The target is Trafficking protein particle complex subunit 2-like protein, from Pancrustacea: MVVCIAVVGKDNSPQFIWVANPELELQFHYKIHTSLDIIEEKLCNTGSSEVKKLYLGLLHSTEEYKIYGYATNTKIKLIIIVRTSNVALRDSDVHSMFKKLHKSYVDVVSNPFYIPGDPLVSK

The starting binder is a nanobody: QVQLQESGGGLVQPGGSLRLSCAASGFNIDNMIMSWVRQAPGEGREWVSRIYFQIDLIYYADSVKGRFTIARDNVKNTLYLLMDSLKSDDTAVYYCARSDGWYGGRLSRYYWGQGTQVTVSS

Backbone model:
Amino acid sequence: MVVCIAVVGKDNSPQFIWVANPELELQFHYKIHTSLDIIEEKLCNTGSSEVKKLYLGLLHSTEEYKIYGYATNTKIKLIIIVRTSNVALRDSDVHSMFKKLHKSYVDVVSNPFYIPGDPLVSK
Amino acid sequence: QVQLQESGGGLVQPGGSLRLSCAASGFNIDNMIMSWVRQAPGEGREWVSRIYFQIDLIYYADSVKGRFTIARDNVKNTLYLLMDSLKSDDTAVYYCARSDGWYGGRLSRYYWGQGTQVTVSS
């Protein structure tokens, strides 16, 4: 079960956050922040000036949650958090969710009436 | 201006069914995080279901899984809660809620309807 999704801008400002249980929103803000640090480390440690692989896979795992990352060539970061007990969710399923999330983001920001920094609401 | 108008509540016997409606104006429900929330007398709010239609993310509280279904009609810009196998514990005022998501690290801001009463009694 997906418990949190985040879209984070180039400057690490949150553009959109979805949390399944709103009472846990603050807890997941912290998890998003720490995940950005891990994403940045992975991007720096590639040793390449070009990022060809968008899907970063599992960033880290705890007894309760698994956290997955995705980074675009435009430096937008996507984060998906699931419960560790969700054994039916495969890596390819998470990759597919990131592709849908990225497409949704692109569709919203391609709207000529979108103002950068606004919630991802559109068209 | 943003408005949410719930309807479809009423008195129903245990085991019965109801469909709640939330007519939205001033925004497109597909672009928002939409929720159904209920509050029984003397109790706190319970988040019954949440949805973000852009990527088909749906959440149900454990108390309603398998019995309630969240849905929408894009043409009417209306959110639904289809409630089956109703129990006395489902008696509450049901609210439709909208969240913009949020930006800049703030907690979510919600816009609420006025609520519709559901009463399940023998």
């Amino acid at each position: 079960m997906v418990v949190c999704i985040a879209v984070v801008g180039k400057d690490n400002s949150p553009q959109f956050i979805w949390v399944a249980n709103p009472e846990l929103e603050l807890q997941f803000h912290y998890k998003i922040h720490t995940s950005l640090d891990i994403i940045e480390e992975k991007l720096c440690n590639t040793g390449s000036s070009e990022v060809k692989k968008l899907y970063l896979g599992l960033l880290h795992s705890t007894e309760e949650y698994k956290i997955y990352g995705y980074a675009t060539n435009t430096k937008i970061k996507l984060i998906i958090i699931v419960r560790t007990s969700n054994v039916a969710l495969r890596d390819s399923d998470v990759h597919s969710m990131f592709k849908k999330l990225h497409k949704s983001y692109v569709d919203v920001v391609s709207n000529p009436f979108y103002i950068p920094g606004d919630p991802l609401v559109s068209k | 201006q943003v408005q949410l108008q719930e309807s479809g509540g009423g008195l129903v016997q245990p085991g019965g069914s109801l469909r709640l409606s939330c007519a939205a104006s001033g925004f497109n429900i597909d672009n928002m995080i939409m929720s159904w929330v209920r509050q029984a007398p003397g109790e706190g709010r319970e988040w019954v279901s949440r949805i973000y239609f852009q990527i088909d993310l749906i959440y149900y509280a454990d108390s309603v899984k398998g019995r309630f279904t969240i849905a929408r009609d894009n043409v009417k810009n209306t959110l639904y809660l289809l409630m089956d196998s109703l129990k006395s514990d489902d008696t509450a005022v049901y609210y439709c809620a909208r969240s913009d998501g949020w930006y800049g690290g703030r907690l979510s801001r919600y816009y609420w309807g006025q609520g519709t009463q559901v009463t399940v009694s023998s």

The site centers on a target strand bearing Phe16 and Trp18, flanked by loops and helices. The binder's Ile33 (CDR1) and Tyr52, Leu57 and Tyr59 (CDR2) cover these two rings, while its Arg50 hydrogen-bonds to the backbone of target Val19 and its Ser108 (CDR3) to target Glu25. Numbering is sequential, without an antibody scheme.

All structures and binding changes here are computed predictions, not measurements. Each candidate is made from, and compared with, the template, meaning the best binder so far.

What do Ile33Met, Leu57Lys and Tyr103Phe do together? They are predicted to be strongly damaging, and no reliable pose emerges. In the template, Leu57 lies against target Val2, Ile5 and Trp18, a greasy patch that probably suits lysine poorly. The other mutations disturb contacts with target Phe16 and Trp18, and with Pro14 and Gln15, so blame may be shared.

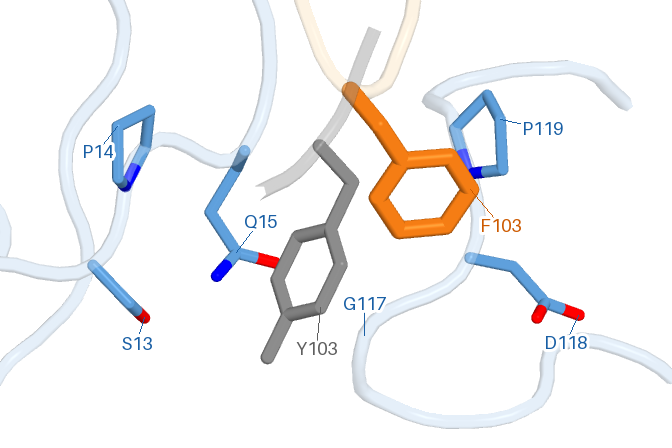
Tyr103Phe overlaid on the template's pose near target Pro14 and Gln15, with the old side chain gray, the new one orange and target residues blue. In every panel, a dashed line is a polar contact in that particular model; only those that persist from model to model count as bonds in the text.

How does a candidate with Leu57Trp, Leu107Val and Tyr110Asp fare? The set is predicted to be damaging, and its placement is uncertain. Tryptophan may be too bulky for the patch that leucine covers. Binder Leu107 and Tyr110 only graze the target, though aspartate could be repelled by target Glu25.

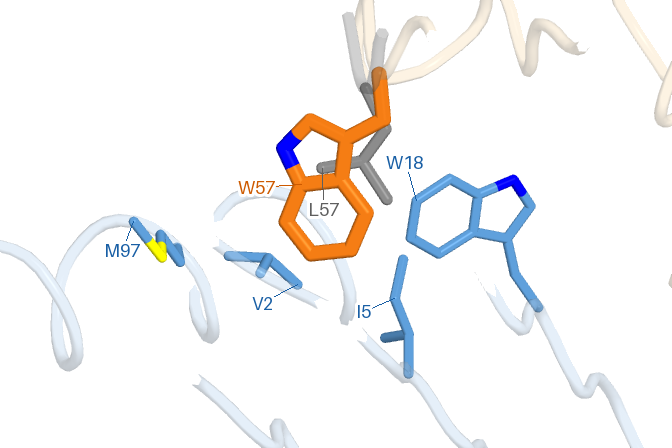
Leu57Trp beside target Val2, Ile5 and Trp18.

What about Arg50Tyr, Ser108Lys and Tyr110Met? These too are predicted to be damaging. They replace the side chains that hydrogen-bond to target Val19 and Glu25, but without a dependable pose the new contacts are unknown.

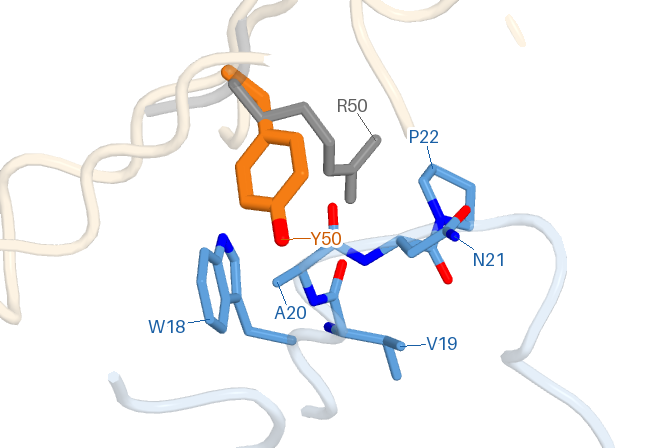
Arg50Tyr overlaid on the template's pose near target Val19 and Pro22.

What follows from Ile33Tyr, Ile55Glu, Gly105Lys and Tyr110Phe? The prediction is strongly damaging, with no settled pose. Tyrosine may crowd target Phe16 and Trp18, while glutamate gives up a nonpolar contact with target Lys100 and Leu101.

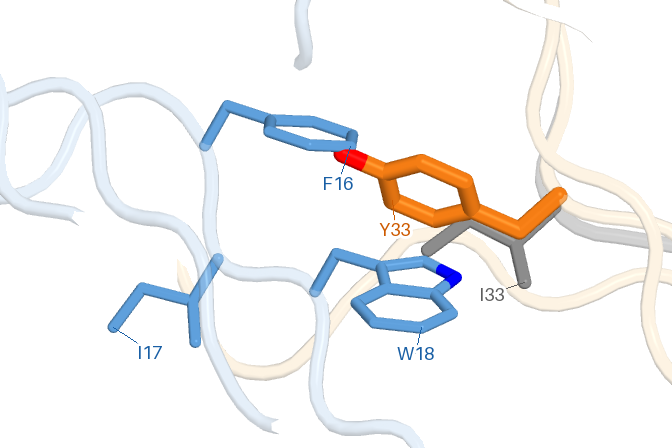
Ile33Tyr overlaid on the template's pose near target Phe16 and Trp18.

How does the binder respond to Asn28Thr, Tyr52Asn, Trp102Tyr and Ser108Arg? The combination is predicted to be severely damaging, and the binder cannot be placed reliably. Asparagine removes the ring that rests on target Phe16, a plausible cost, and arginine replaces the small serine bonded to target Glu25.

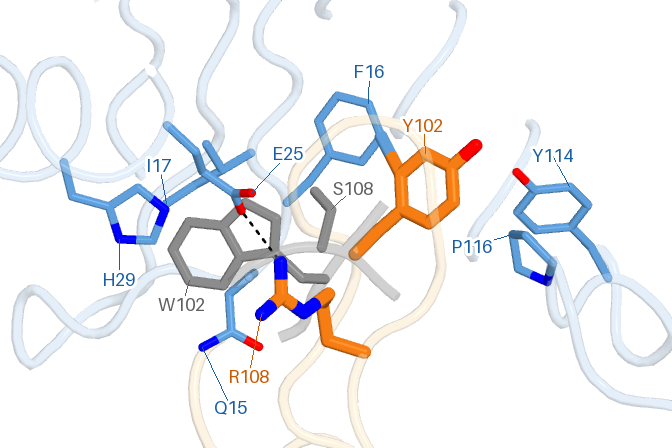
Trp102Tyr and Ser108Arg with target Gln15, Phe16 and Glu25.

What does Ser108Met do alone? It is predicted to be tolerated, with essentially no change, and the template stays. Methionine loses the hydrogen bonds to target Glu25 and only brushes that residue and Ile17. Meanwhile binder Arg50 gains a bond to the backbone of target Ala20, and binder Trp102 meets target Leu120, perhaps compensating.

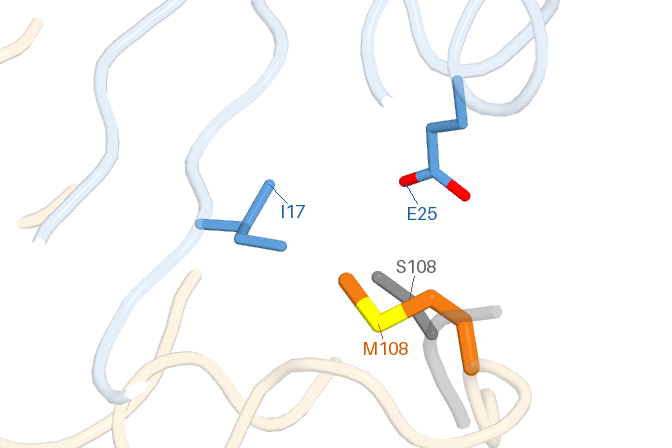
Ser108Met beside target Ile17 and Glu25.

What happens with Ile51Ala, Ile55Leu, Tyr59Trp and Trp102Tyr? This candidate is predicted to be strongly advantageous and becomes the template. The pose shifts, and where Tyr59 met target Trp18 and Ala20, Trp59 lies along the target loop of Ala20, Asn21 and Pro22, which may suit a broader ring. Leu55 keeps the contacts with target Lys100 and Leu101, Tyr102 touches the target only lightly, and Ala51 makes no lasting contact. Binder Arg50 loses its bond to target Val19. No single mutation can be credited.

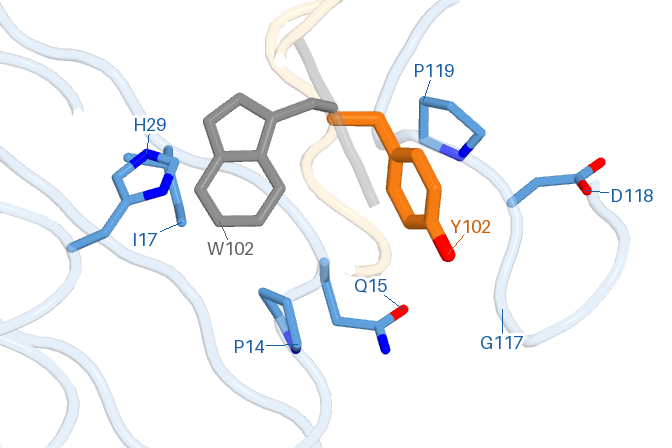
Trp102Tyr near target Pro14 and Gln15.

And Gly101Pro by itself? It is predicted to be advantageous and is carried forward. Proline keeps glycine's backbone hydrogen bond with target Ile17 and adds contact with target Phe16. Its ring may also stiffen CDR3 in a useful shape. Elsewhere, binder Arg50 gains bonds to the backbone of target Val19 and Ala20, and binder Ser108 to target Glu25, while binder Ile33 leaves Phe16.

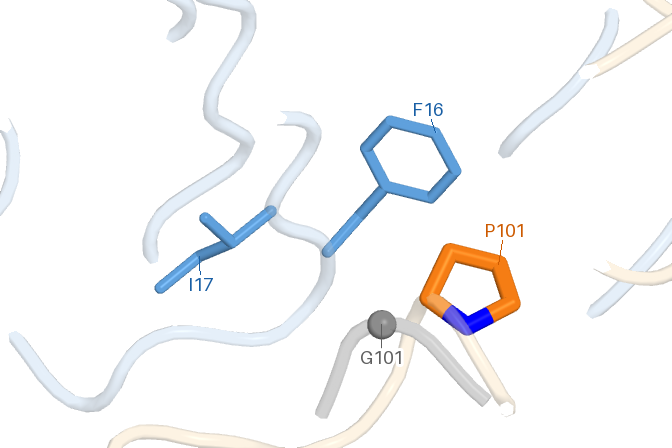
Gly101Pro beside target Phe16 and Ile17.

What comes of Arg50Glu, Tyr52Arg, Tyr102Asn and Ser108Thr? They are predicted to be strongly damaging, leaving no trustworthy pose. Glutamate cannot donate arginine's hydrogen bonds, and both tyrosines that touch target Phe16 disappear. Either loss could matter.

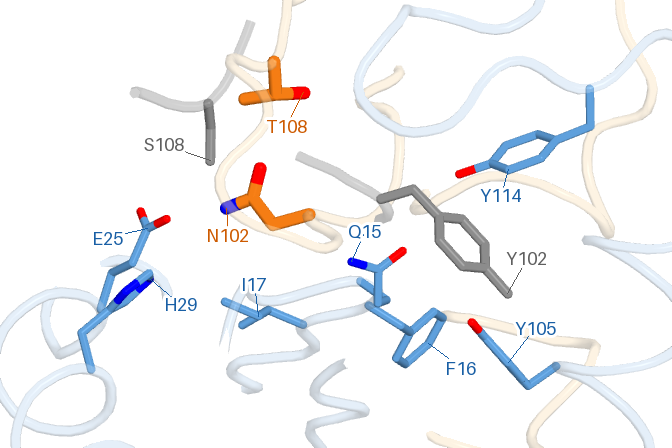
Tyr102Asn and Ser108Thr overlaid on the template's pose near target Gln15, Phe16 and Glu25.

How do Arg98Trp, Pro101Phe and Gly105Val compare? A strongly damaging effect is predicted. In a shifted pose, Phe101 touches target Gln15 and Phe16 but lacks the backbone bond with Ile17, perhaps because its bulk displaces the loop. Trp98 and Val105 find no steady partner, and binder Asp56 loses its salt bridge with target Lys100.

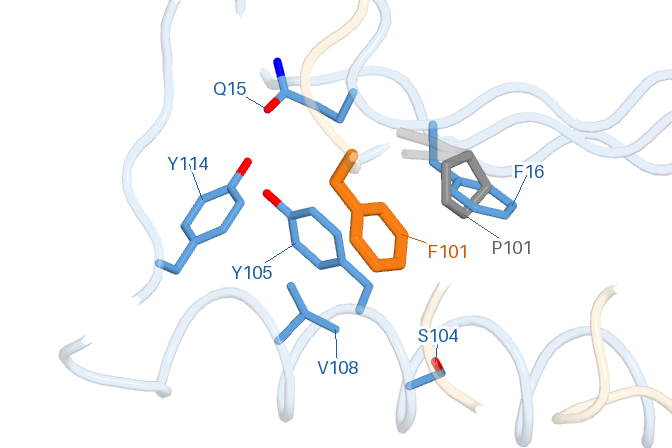
Pro101Phe near target Gln15 and Phe16, with the template overlaid on the new pose.

What if the mutations are Ile33Leu, Leu57Trp and Gly104Phe? They are predicted to be severely damaging, and the pose is unresolved. Binder Ile33 and Leu57 both touch target Trp18, so reshaping them may spoil that fit. Phenylalanine could also strain CDR3 near target Pro14.

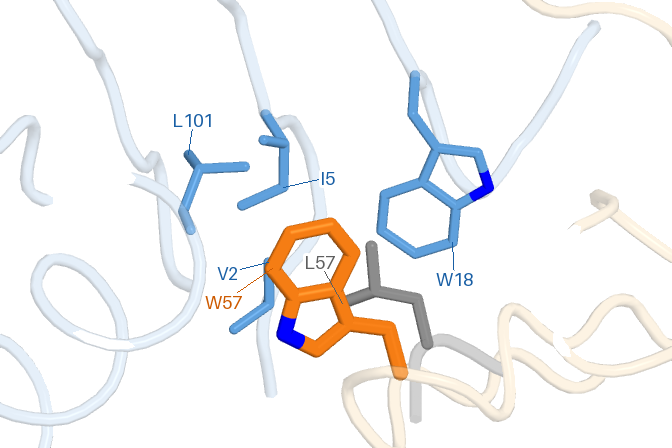
Leu57Trp among target Val2, Ile5, Trp18 and Leu101.

Where do Phe27Leu, Arg50Met, Gln54Ser and Asp100Tyr lead? The candidate is predicted to be strongly damaging, with no credible placement. Of the four original residues, only Arg50 engages the target substantially. Methionine might mimic its contact with target Trp18 and Pro22, but not its hydrogen bonds.

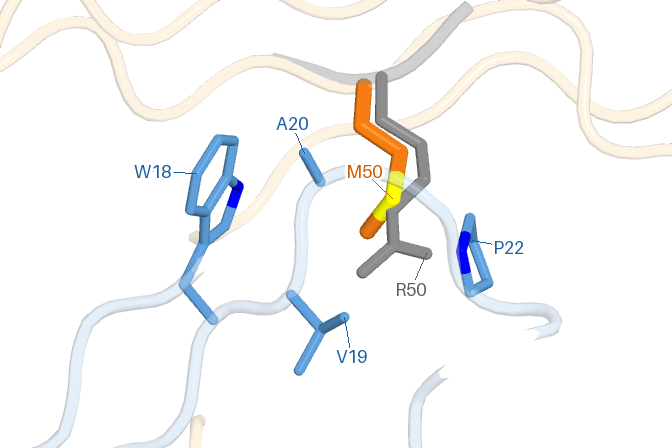
Arg50Met beside target Trp18, Val19, Ala20 and Pro22.

What is the effect of Met32Tyr, Trp59Tyr and Pro101Leu? It is predicted to be strongly damaging. Tyr59 retains tryptophan's partners, and Tyr32 merely skims target Val108. Leu101 reaches target Phe16 and Val108 but loses the bond with Ile17, and the binder shifts, with its Arg50 releasing the target backbone. Those lost bonds are a likely cause.

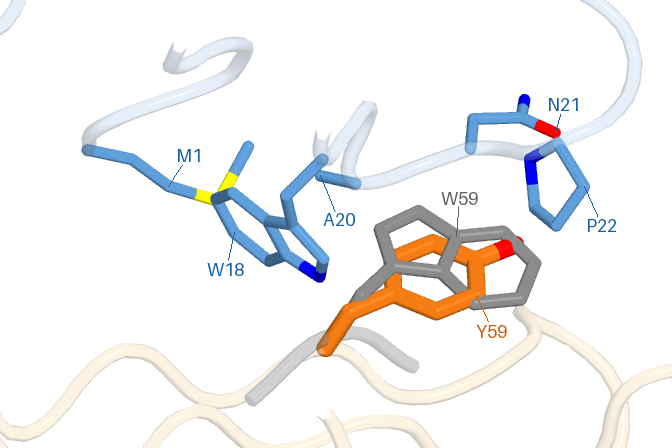
Trp59Tyr beside target Ala20, Asn21 and Pro22.

How about Met32Tyr, Arg50Leu, Trp59Gln and Arg109Ile? Again the prediction is strongly damaging. Leu50 still touches target Trp18 but forfeits the hydrogen bonds. Gln59 leaves the loop around target Pro22 for target Met1 and Val2, Tyr32 meets target Val121, and Ile109 has no stable contact. The new contacts of this altered pose apparently cannot replace the old.

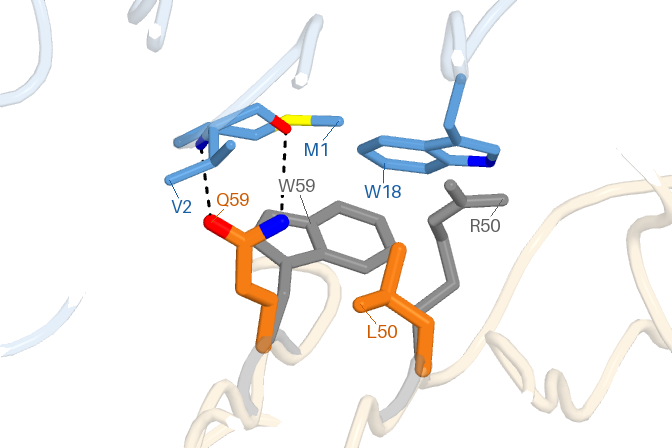
Trp59Gln and Arg50Leu near target Met1, Val2 and Trp18, with the template overlaid on the new pose.

What do Met32Tyr, Tyr52Asn, Leu55Ile and Trp59Tyr yield? They are predicted to be severely damaging, and no pose is convincing. Positions 55 and 59 revert to their starting residues, while Tyr52Asn removes a ring from target Phe16 and Trp18, probably leaving them less well covered.

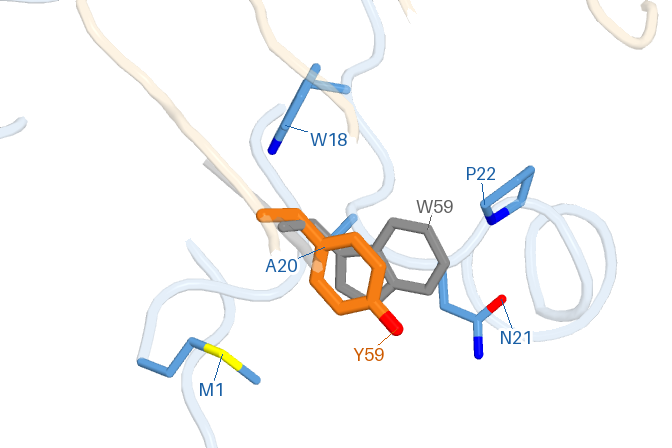
Trp59Tyr with target Trp18, Ala20 and Pro22.

How do Tyr52Phe, Gln54Met, Leu55Phe and Ser108Asp perform? The set is predicted to be damaging. Phe52 keeps tyrosine's contacts, Met54 meets target Val108, and Phe55 trades target Lys100 for target Phe16, Leu101, Ser104 and Val108. Asp108 loses the bond to target Glu25. Since methionine loses it without penalty, repulsion between the acids is a better guess, though the contacts do not settle the cause.

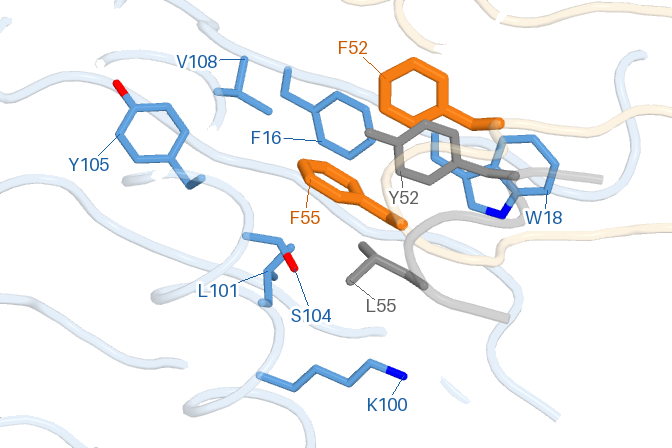
Leu55Phe and Tyr52Phe among target Phe16, Trp18, Leu101 and Val108.

What results from Arg98Val, Gly104Ser and Arg106Lys? They are predicted to be advantageous, and all three enter the template. Arg98 has no steady target contact, whereas Val98 meets target Leu120, as the binder's own Val2 now does. A small nonpolar side chain plausibly suits that leucine, but it is not tested alone. Binder Ser104 grazes target Pro14 and Gly117, binder Lys106 stays unengaged, and binder Tyr102 loses contact with target Gln15.

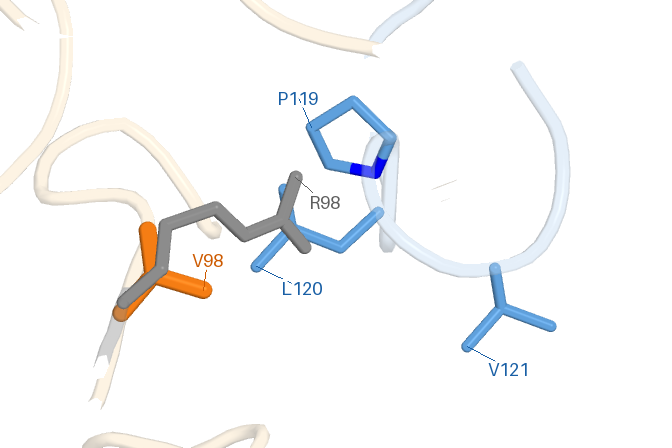
Arg98Val beside target Pro119, Leu120 and Val121.

What happens with Arg50Lys, Leu57Ile and Pro101Lys? The trio is predicted to be strongly damaging. Ile57 keeps leucine's partners, but Lys50 holds only target Trp18 and Val19, and Lys101 loses the backbone bond with target Ile17. The pose moves, and binder Val2 and Val98 leave target Leu120. A weaker hold on the strand may be responsible.

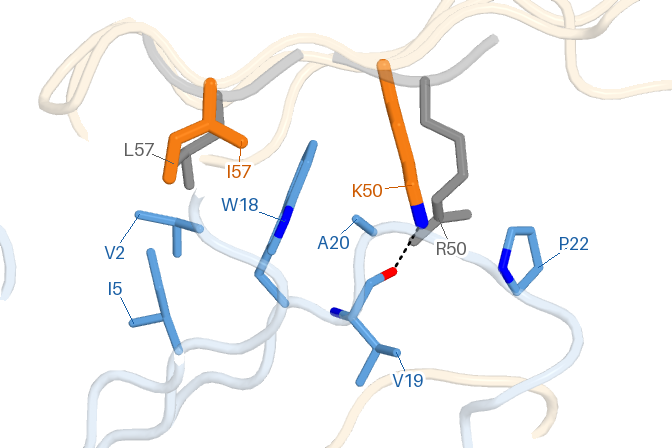
Arg50Lys and Leu57Ile with target Ile5, Trp18, Val19 and Ala20.

The best design overall carries Ile51Ala, Ile55Leu, Tyr59Trp, Arg98Val, Gly101Pro, Trp102Tyr, Gly104Ser and Arg106Lys. Together they are predicted to be strongly advantageous over the start, with a confidently modelled interface.

Its sequence is: QVQLQESGGGLVQPGGSLRLSCAASGFNIDNMIMSWVRQAPGEGREWVSRAYFQLDLIWYADSVKGRFTIARDNVKNTLYLLMDSLKSDDTAVYYCAVSDPYYSGKLSRYYWGQGTQVTVSS

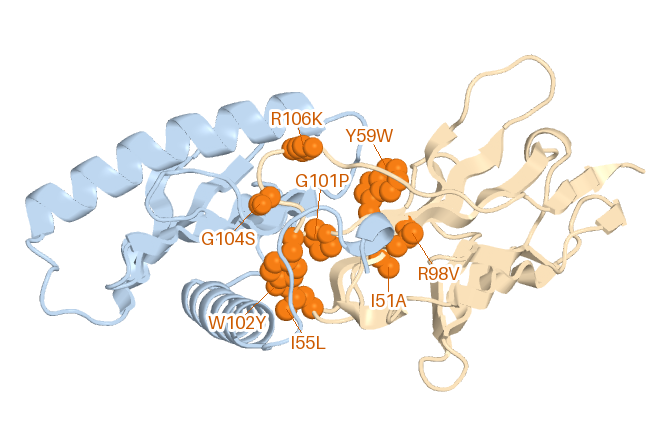
The final complex, with the target pale blue, the binder pale orange and side chains that differ from the start as orange spheres.

The predictions favor a binder that hydrogen-bonds to the target backbone at Ile17, Val19 and Ala20 while covering target Phe16 and Trp18. Proline at binder position 101 does some of both and is the only advantage shown in isolation. Arginine is favored at 50, an aromatic ring at 52, and medium aliphatic side chains at 33 and 57.

Around this core, the favored design sets Trp59 along the loop bearing target Pro22, Tyr102 against target Phe16, Tyr105 and Val108, and Val98 in a nonpolar cluster around target Leu120. Binder Asp56 and Arg109 form salt bridges with target Lys100 and Asp118, respectively, and binder position 108 accepts serine or methionine.

The predictions disfavor large side chains at binder position 101, replacing Arg50, removing the ring at 52, lysine or tryptophan at 57, and possibly an acid facing target Glu25. These cautions are inferences, since each comes from candidates with several mutations.